The target is a DUF4065 domain-containing protein from Clostridium, and the sequence used here may be just one domain of it. The binding site spans helices and loops, mixing aromatic side chains with polar ones.

Target sequence: MHNALDIAKYIINKCIELRRPVSNLQLQKILYYVQGEFMKNNDGEALFQDDIMAWQYGPVVPDVYYTFNGYSSSDITNYQGNVQIDQSERDVIDPVIISKSNLNAWTLVEQTHSEFPWRDTYNNGEKIITKEKMREFFCN

The starting design, a 67-residue minibinder: MKLTPKEIEAMSHALEFLISQVASLERLKEAGKDSLSPEELARIQAKIDKYNRYFDAIYAILKKASQ

Predicted starting complex, target first:
């Protein structure tokens, strides 16, 4: 099981290779969907251990957000170095990265706002989007 | 209401910038919660509140434009 920062670095590098570098806010949404898709394909097991929080602007992993906050609203264009992700893991998450990196941050925020895990968490005043809510949404 | 693609792009960037500024201020407030004076904490909170109001206004315009 990874930490979220390693997965985020992989996402950043992949998006640079695709010539579609992403902003920090896009990164957070892609990270969220990568976790959900991995759970769907791995009997509800998480790819990374970190909690995903329900911020006003959608799901966020705070440690990752703060790590890249120096880019502000700009695309993250600096290669992050090598990150070891197993091929079986890449086979699951790469399609998500490819499809979601085409979407601007606004579209991604709206998608997450319309979905049970963020919507239920945020509307109930809760801070953590639990893995159970993610399993309910992504695995069913 | 109609917005051009460039207007939507500019407003989306403004939202991302405001989110980044609020995140920085929230971190500053948390780091200083035991060492900053109540007046200093209040000034930080006032900036957070102002930027959240700007966010809400821009977000409302974008939501209307997407209907």
């Amino acid at each position: 099981m990874h930490n979220a920062l390693d997965i985020a670095k992989y996402i950043i590098n992949k998006c640079i290779e695709l010539r579609r570098p992403v902003s920090n806010l896009q990164l957070q949404k892609i990270l969220y969907y990568v976790q959900g898709e991995f759970m769907k394909n791995n009997d509800g097991e998480a790819l990374f251990q970190d909690d995903i929080m329900a911020w006003q602007y959608g799901p966020v992993v705070p440690d990752v957000y703060y790590t890249f906050n120096g880019y502000s609203s700009s695309d993250i264009t600096n290669y992050q170095g090598n990150v070891q992700i197993d091929q079986s893991e890449r086979d699951v998450i790469d399609p998500v990265i490819i499809s979601k990196s085409n979407l601007n941050a606004w579209t991604l925020v709206e998608q997450t706002h319309s979905e049970f895990p963020w919507r239920d968490t945020y509307n109930n005043g809760e801070k953590i989007i639990t893995k159970e809510k993610m399993r309910e949404f992504f695995c069913n | 209401m109609k917005l051009t693609p460039k207007e939507i792009e500019a407003m989306s960037h403004a939202l991302e910038f405001l989110i980044s500024q609020v995140a920085s201020l929230e971190r500053l407030k948390e780091a200083g919660k035991d060492s900053l004076s109540p007046e200093e904490l209040a000034r930080i909170q006032a900036k957070i509140d102002k930027y959240n109001r700007y966010f809400d206004a821009i977000y409302a315009i974008l939501k209307k434009a997407s209907q």

The binder's first helix lies against target residues including Leu25, Tyr57, Tyr65 and Asn69, while its second reaches Gln56, Trp106 and His113. Every structure and outcome described here is computed, and none comes from a measurement. Each variant is made from the best design so far, called the incumbent, and compared with it.

What does p.His13Thr/p.Ile19Ala do? In the binder's first helix, His13 grazes target Ser73, and Ile19 rests against target Leu25, Tyr57 and Tyr65.

Result: Predicted binding is improved, and both changes are kept. Thr13 still grazes Ser73, while Ala19 retains only Tyr57. Elsewhere, binder Val22 now meets target Tyr57, and binder Ser12 and Asn52 gain hydrogen bonds to target Trp106 and Gln56, respectively. A smaller residue 19 may let the helices settle differently, though neither change is tested alone.

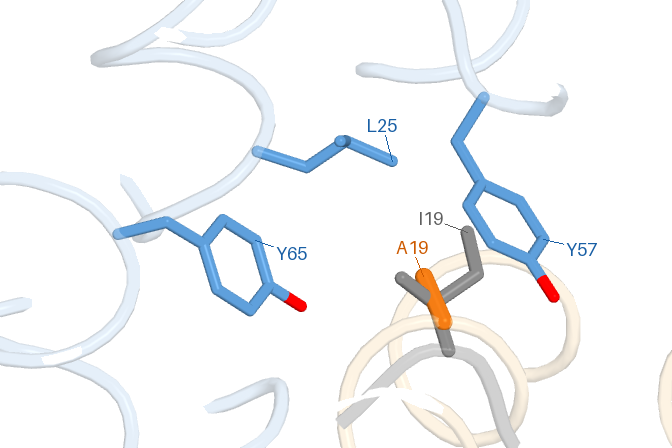
The p.Ile19Ala change beside target Leu25, Tyr57 and Tyr65, with the old side chain gray, the new one orange and target residues blue. Throughout, dashed lines are the polar contacts of just the one model drawn; the discussion ignores those that don't recur across predictions.

How does p.Tyr59Asn fare? Tyr59, in the binder's second helix, contacts target Trp106, Val109, Glu110 and His113, and hydrogen-bonds to the last.

Result: Predicted binding is greatly reduced, so Tyr59 stays. The variant cannot be placed reliably on the target. Asparagine is probably too small and polar to cover the surface that the ring covers.

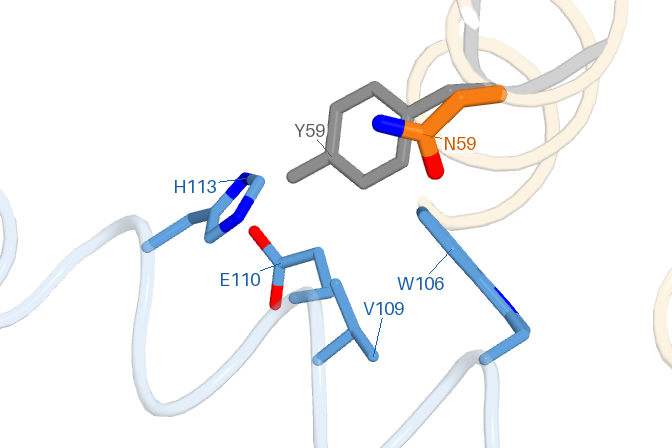
The p.Tyr59Asn variant overlaid on the incumbent's pose, with target Trp106, Val109, Glu110 and His113.

What follows from p.Ala60Asp, at a second-helix binder position with no consistent target contact?

Result: Predicted binding is essentially unchanged, and the incumbent stands. Aspartate finds no steady partner either, which may be why its charge matters little.

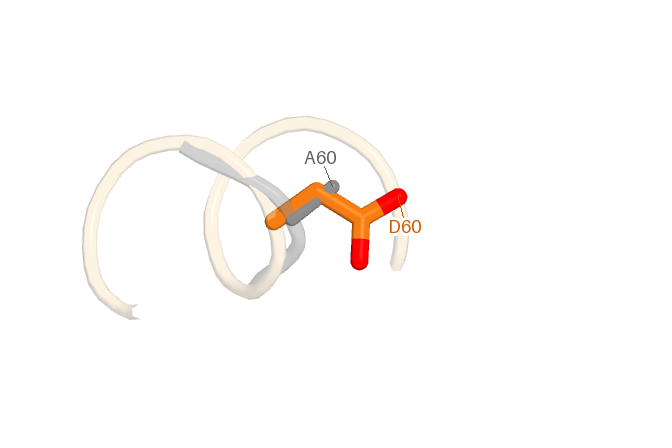
The p.Ala60Asp change, with no target residue near enough to draw.

What happens with p.Glu16Ser? From the binder's first helix, Glu16 hydrogen-bonds to target Ser23 and lies against Leu25, Ser73 and Ala105.

Result: A large reduction in predicted binding leaves Glu16 in place. No dependable pose emerges. Serine can form hydrogen bonds, but likely lacks the reach to span these target residues.

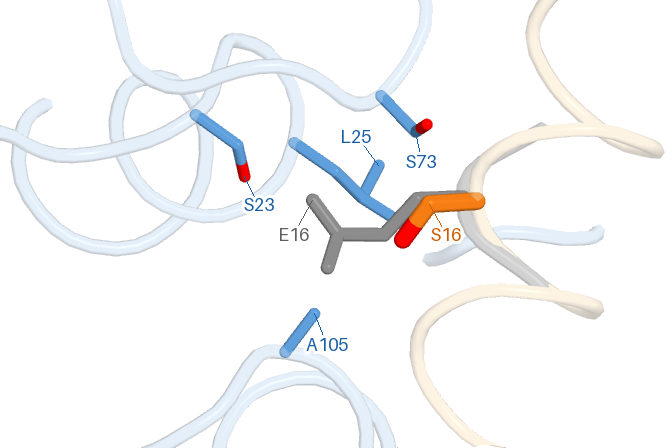
The p.Glu16Ser variant overlaid on the incumbent's pose, with target Ser23, Leu25, Ser73 and Ala105.

What is the effect of p.Thr13Asn/p.Ser20Arg, both in the first helix? Binder Thr13 brushes target Ser73. Binder Ser20 makes backbone hydrogen bonds with target Tyr65 and Asn69, bonds again to Asn69, and touches Ser72.

Result: Predicted binding is sharply reduced, and neither change is kept. The binder's placement becomes uncertain. Arginine may be too bulky for the close quarters around residue 20, but the two changes cannot be separated.

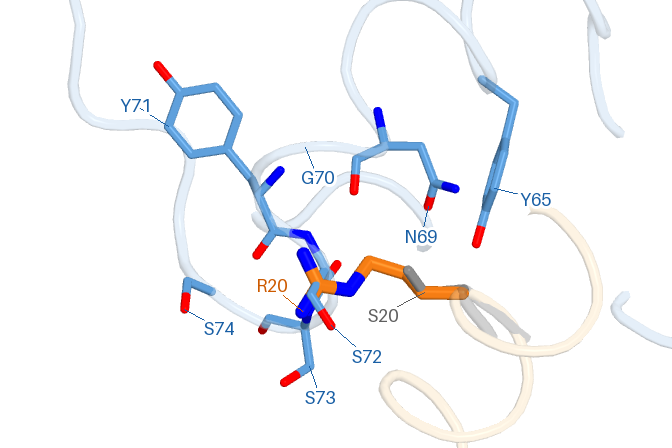
The p.Ser20Arg change overlaid on the incumbent's pose, with target Tyr65 and Asn69 through Ser74.

How does p.Leu15Ile/p.Glu16Asn compare? In the binder's first helix, Leu15 skims target Trp106, while Glu16 bonds to target Ser23 and contacts Leu25, Ser73 and Ala105.

Result: The pair reduces predicted binding and is dropped. Ile15 sits against Trp106, and Asn16 keeps the Ser23 bond but loses Ala105. Binder Leu18, Ala19 and Ala23 pick up target Tyr57, Leu25 and Trp55, respectively, while binder Tyr59 loses target Glu110. Shortening and neutralizing residue 16 may outweigh the gains, although Ile15 could also be responsible.

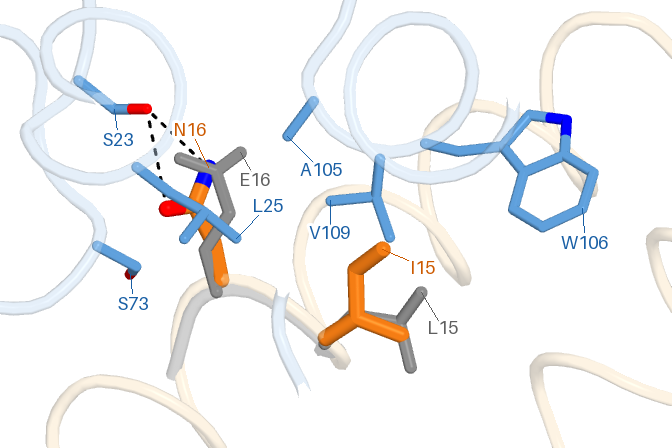
The p.Leu15Ile/p.Glu16Asn changes with target Ser23, Leu25, Ser73, Ala105, Trp106 and Val109.

What does p.Asn52His do? Asn52, in the binder's second helix, has a backbone hydrogen bond with target Gln56, rests against it, and also bonds to target Tyr57.

Result: Predicted binding is greatly reduced, and Asn52 remains. With no reliable pose the cause is uncertain, but a rigid imidazole may not fit where the smaller amide does.

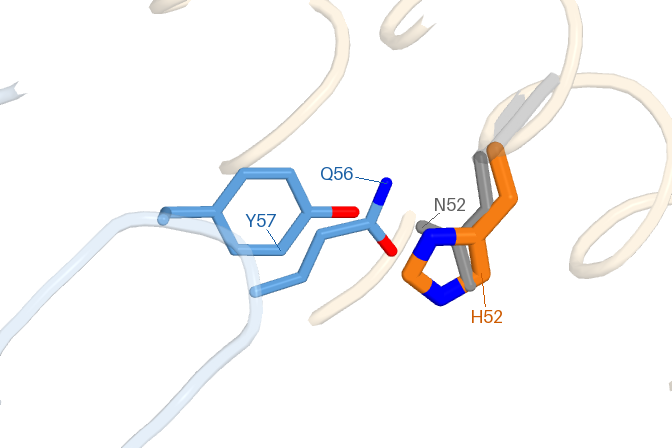
The p.Asn52His variant overlaid on the incumbent's pose, with target Gln56 and Tyr57.

What comes of p.Phe55Trp? Phe55, in the binder's second helix, leans on target Tyr57.

Result: This change improves predicted binding and joins the incumbent. Binder Trp55 keeps Tyr57 and adds target Gln56, Val109 and His113. The larger ring system appears to bridge the target's loop and helix.

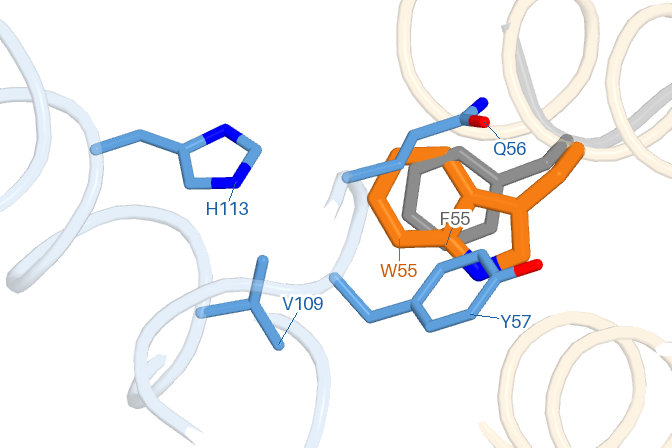
The p.Phe55Trp change with target Gln56, Tyr57, Val109 and His113.

How does p.Ala23Lys/p.Arg27Lys fare? In the binder's first helix, Ala23 sits against target Tyr65 and Tyr66, and Arg27 against Tyr66.

Result: Predicted binding is reduced by a wide margin, and the pair is discarded. The binder adopts a different pose in which neither lysine holds a target contact. A long, charged residue 23 may crowd the tyrosines, though losing arginine could contribute.

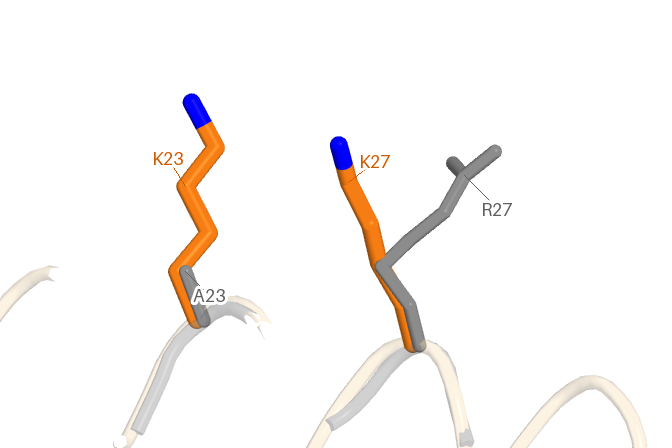
The p.Ala23Lys/p.Arg27Lys changes, with the old binder overlaid on the new pose and no target residue near enough to draw.

What happens with p.Glu9Asn? Glu9, in the binder's first helix, has no persistent target contact.

Result: Predicted binding is improved, and Asn9 is carried forward. It has no persistent partner either, so the contacts do not explain the gain.

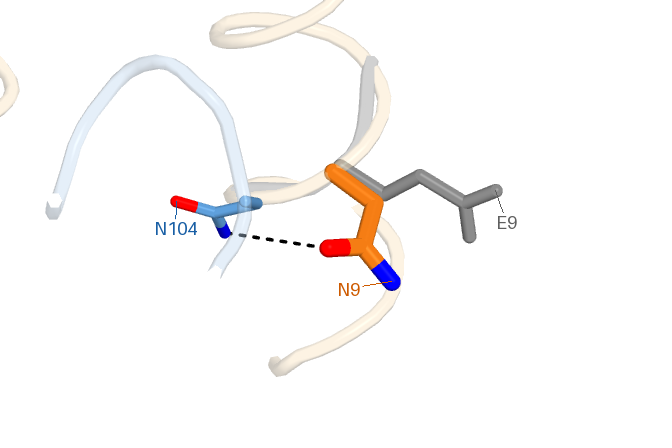
The p.Glu9Asn change near target Asn104.

What is the effect of p.Ile61Val? Ile61, in the binder's second helix, makes no regular contact with the target.

Result: The change leaves predicted binding about the same and is not adopted. Valine also lacks a steady contact, so the missing methyl group probably matters little to the interface.

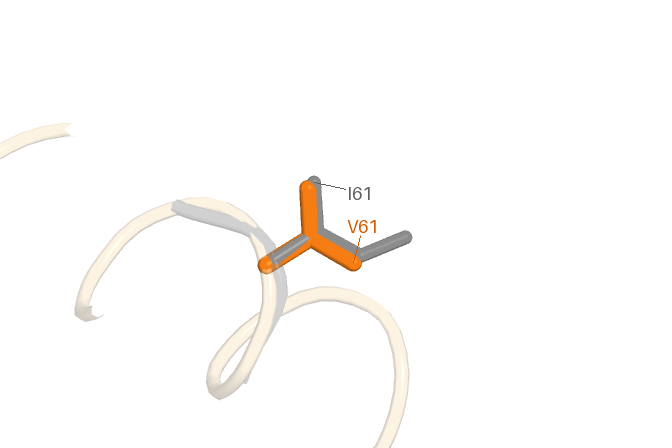
The p.Ile61Val change, with no target residue within drawing range.

What does p.Phe17Asn do? Phe17, in the binder's first helix, lightly touches target Ser72 and Ser73.

Result: Predicted binding is effectively unchanged, so Phe17 stays. Asn17 hydrogen-bonds to both serines, but these bonds may merely replace ones made with water.

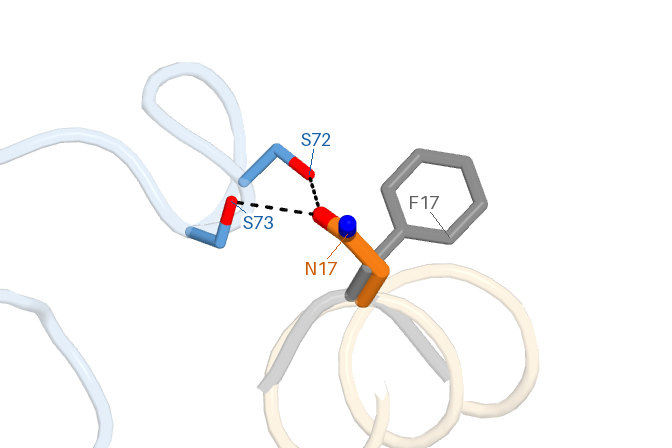
The p.Phe17Asn change with target Ser72 and Ser73.

How does p.Asn9Glu/p.Arg43Glu compare? Neither Asn9 in the binder's first helix nor Arg43 in its second has a steady target partner.

Result: Predicted binding is reduced, and the incumbent stands. Neither glutamate gains a lasting contact to explain this. The outcome agrees with the earlier preference for Asn9 over Glu9, but the share due to residue 43 is unknown.

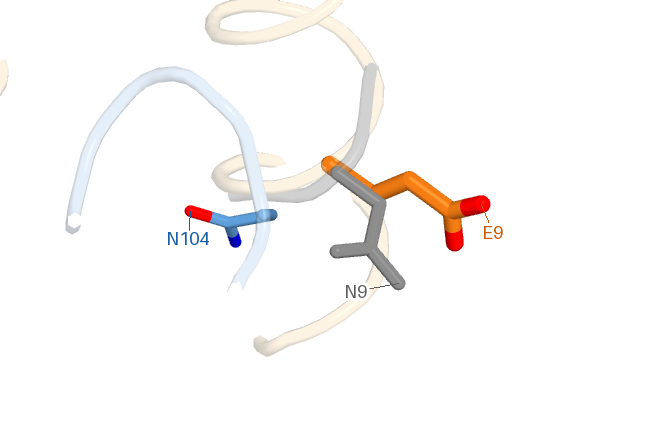
The p.Asn9Glu change near target Asn104.

What follows from p.Tyr59Phe? Binder Tyr59 currently lies against target Trp106, Val109 and His113, with a hydrogen bond to His113.

Result: There is no appreciable change in predicted binding, and Tyr59 is retained. Phe59 loses the bond but touches all three residues, plus target Glu110. Taken with the asparagine variant, this suggests that the ring matters more than the hydroxyl.

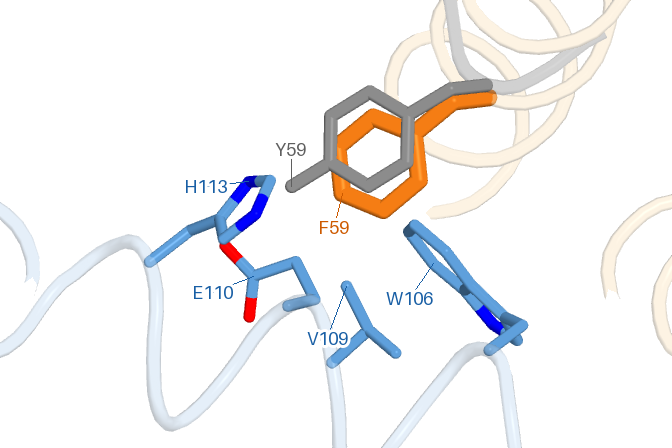
The p.Tyr59Phe change with target Trp106, Val109, Glu110 and His113.

What about p.Phe17Asp, which replaces the binder ring that skims target Ser72 and Ser73?

Result: Predicted binding is roughly unchanged, and the change is set aside. Asp17 hydrogen-bonds to both the backbone and side chain of Ser73. As with asparagine, the cost of shedding water may cancel the benefit.

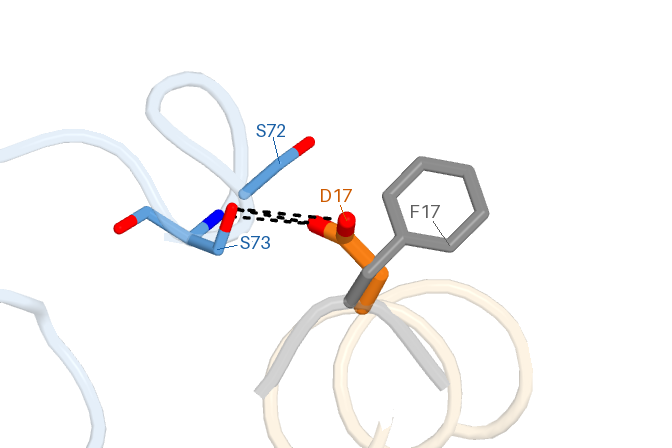
The p.Phe17Asp change with target Ser72 and Ser73.

How does p.Ala19Glu fare? Ala19, in the binder's first helix, touches only target Tyr57.

Result: Predicted binding is strongly reduced, so Ala19 stays. Glu19 reaches target Leu25, Tyr57 and Tyr65, as isoleucine did, but target His113 loses its contact with binder Trp55 and its hydrogen bond with binder Tyr59. Burying a charge among largely nonpolar side chains is probably costly, and may shift the second helix.

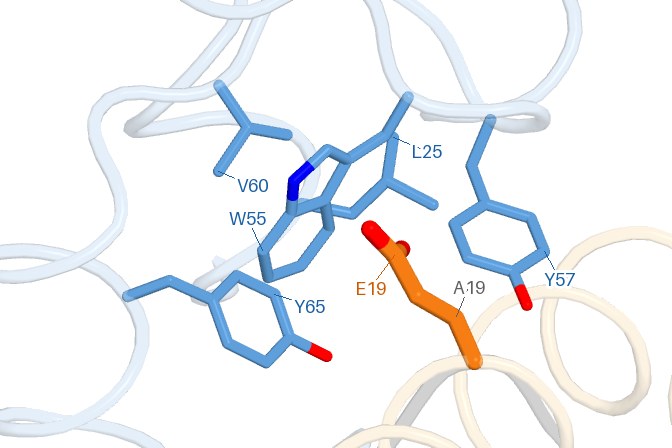
The p.Ala19Glu change with target Leu25, Trp55, Tyr57, Val60 and Tyr65.

What comes of p.Thr13Lys? Thr13, in the binder's first helix, makes only glancing contact with target Ser73.

Result: Predicted binding is improved, and Lys13 is kept. It hydrogen-bonds to the Ser73 backbone and forms a salt bridge with target Asp75. Its length and positive charge likely suit this loop.

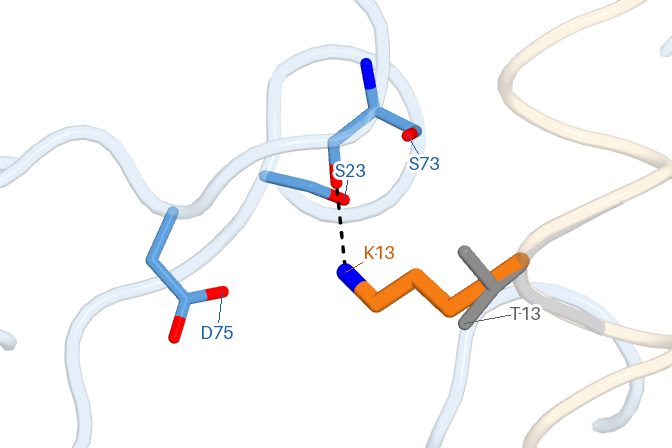
The p.Thr13Lys change with target Ser23, Ser73 and Asp75.

That variant is the best design overall: MKLTPKEINAMSKALEFLASQVASLERLKEAGKDSLSPEELARIQAKIDKYNRYWDAIYAILKKASQ

It carries p.Glu9Asn/p.His13Lys/p.Ile19Ala/p.Phe55Trp, and its predicted binding is greatly improved over the start. Its interface is modelled with confidence and includes a hydrogen bond from binder Asn9 to target Asn104 and a salt bridge from binder Lys63 to target Glu110.

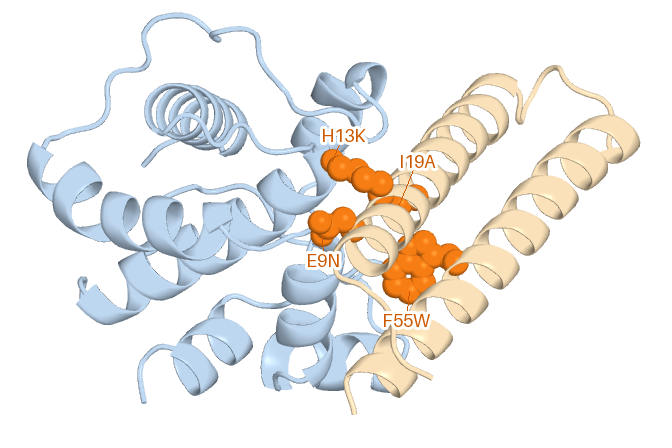
The final complex, with the target pale blue, the binder pale orange and side chains that differ from the start as orange spheres.

Against this target, the predictions favor two aromatic residues on the binder's second helix: tryptophan at 55, spanning target Tyr57 and His113, and tyrosine or phenylalanine at 59, against target Trp106. They also favor Asn52 beside target Gln56. On the first helix, they favor a long Glu16 reaching target Ser23, a positive Lys13 facing target Asp75, and asparagine over glutamate at 9. Small residues appear to suit binder positions 19, 20 and 23, near the target's tyrosines, although much of that evidence comes from paired changes.

The predictions argue against an acid at binder position 19, long charged residues at 20 or 23, histidine at 52, and small polar replacements at 16 or 59. Extra hydrogen bonds from position 17 bring no predicted gain, nor do the changes tried at 60 and 61.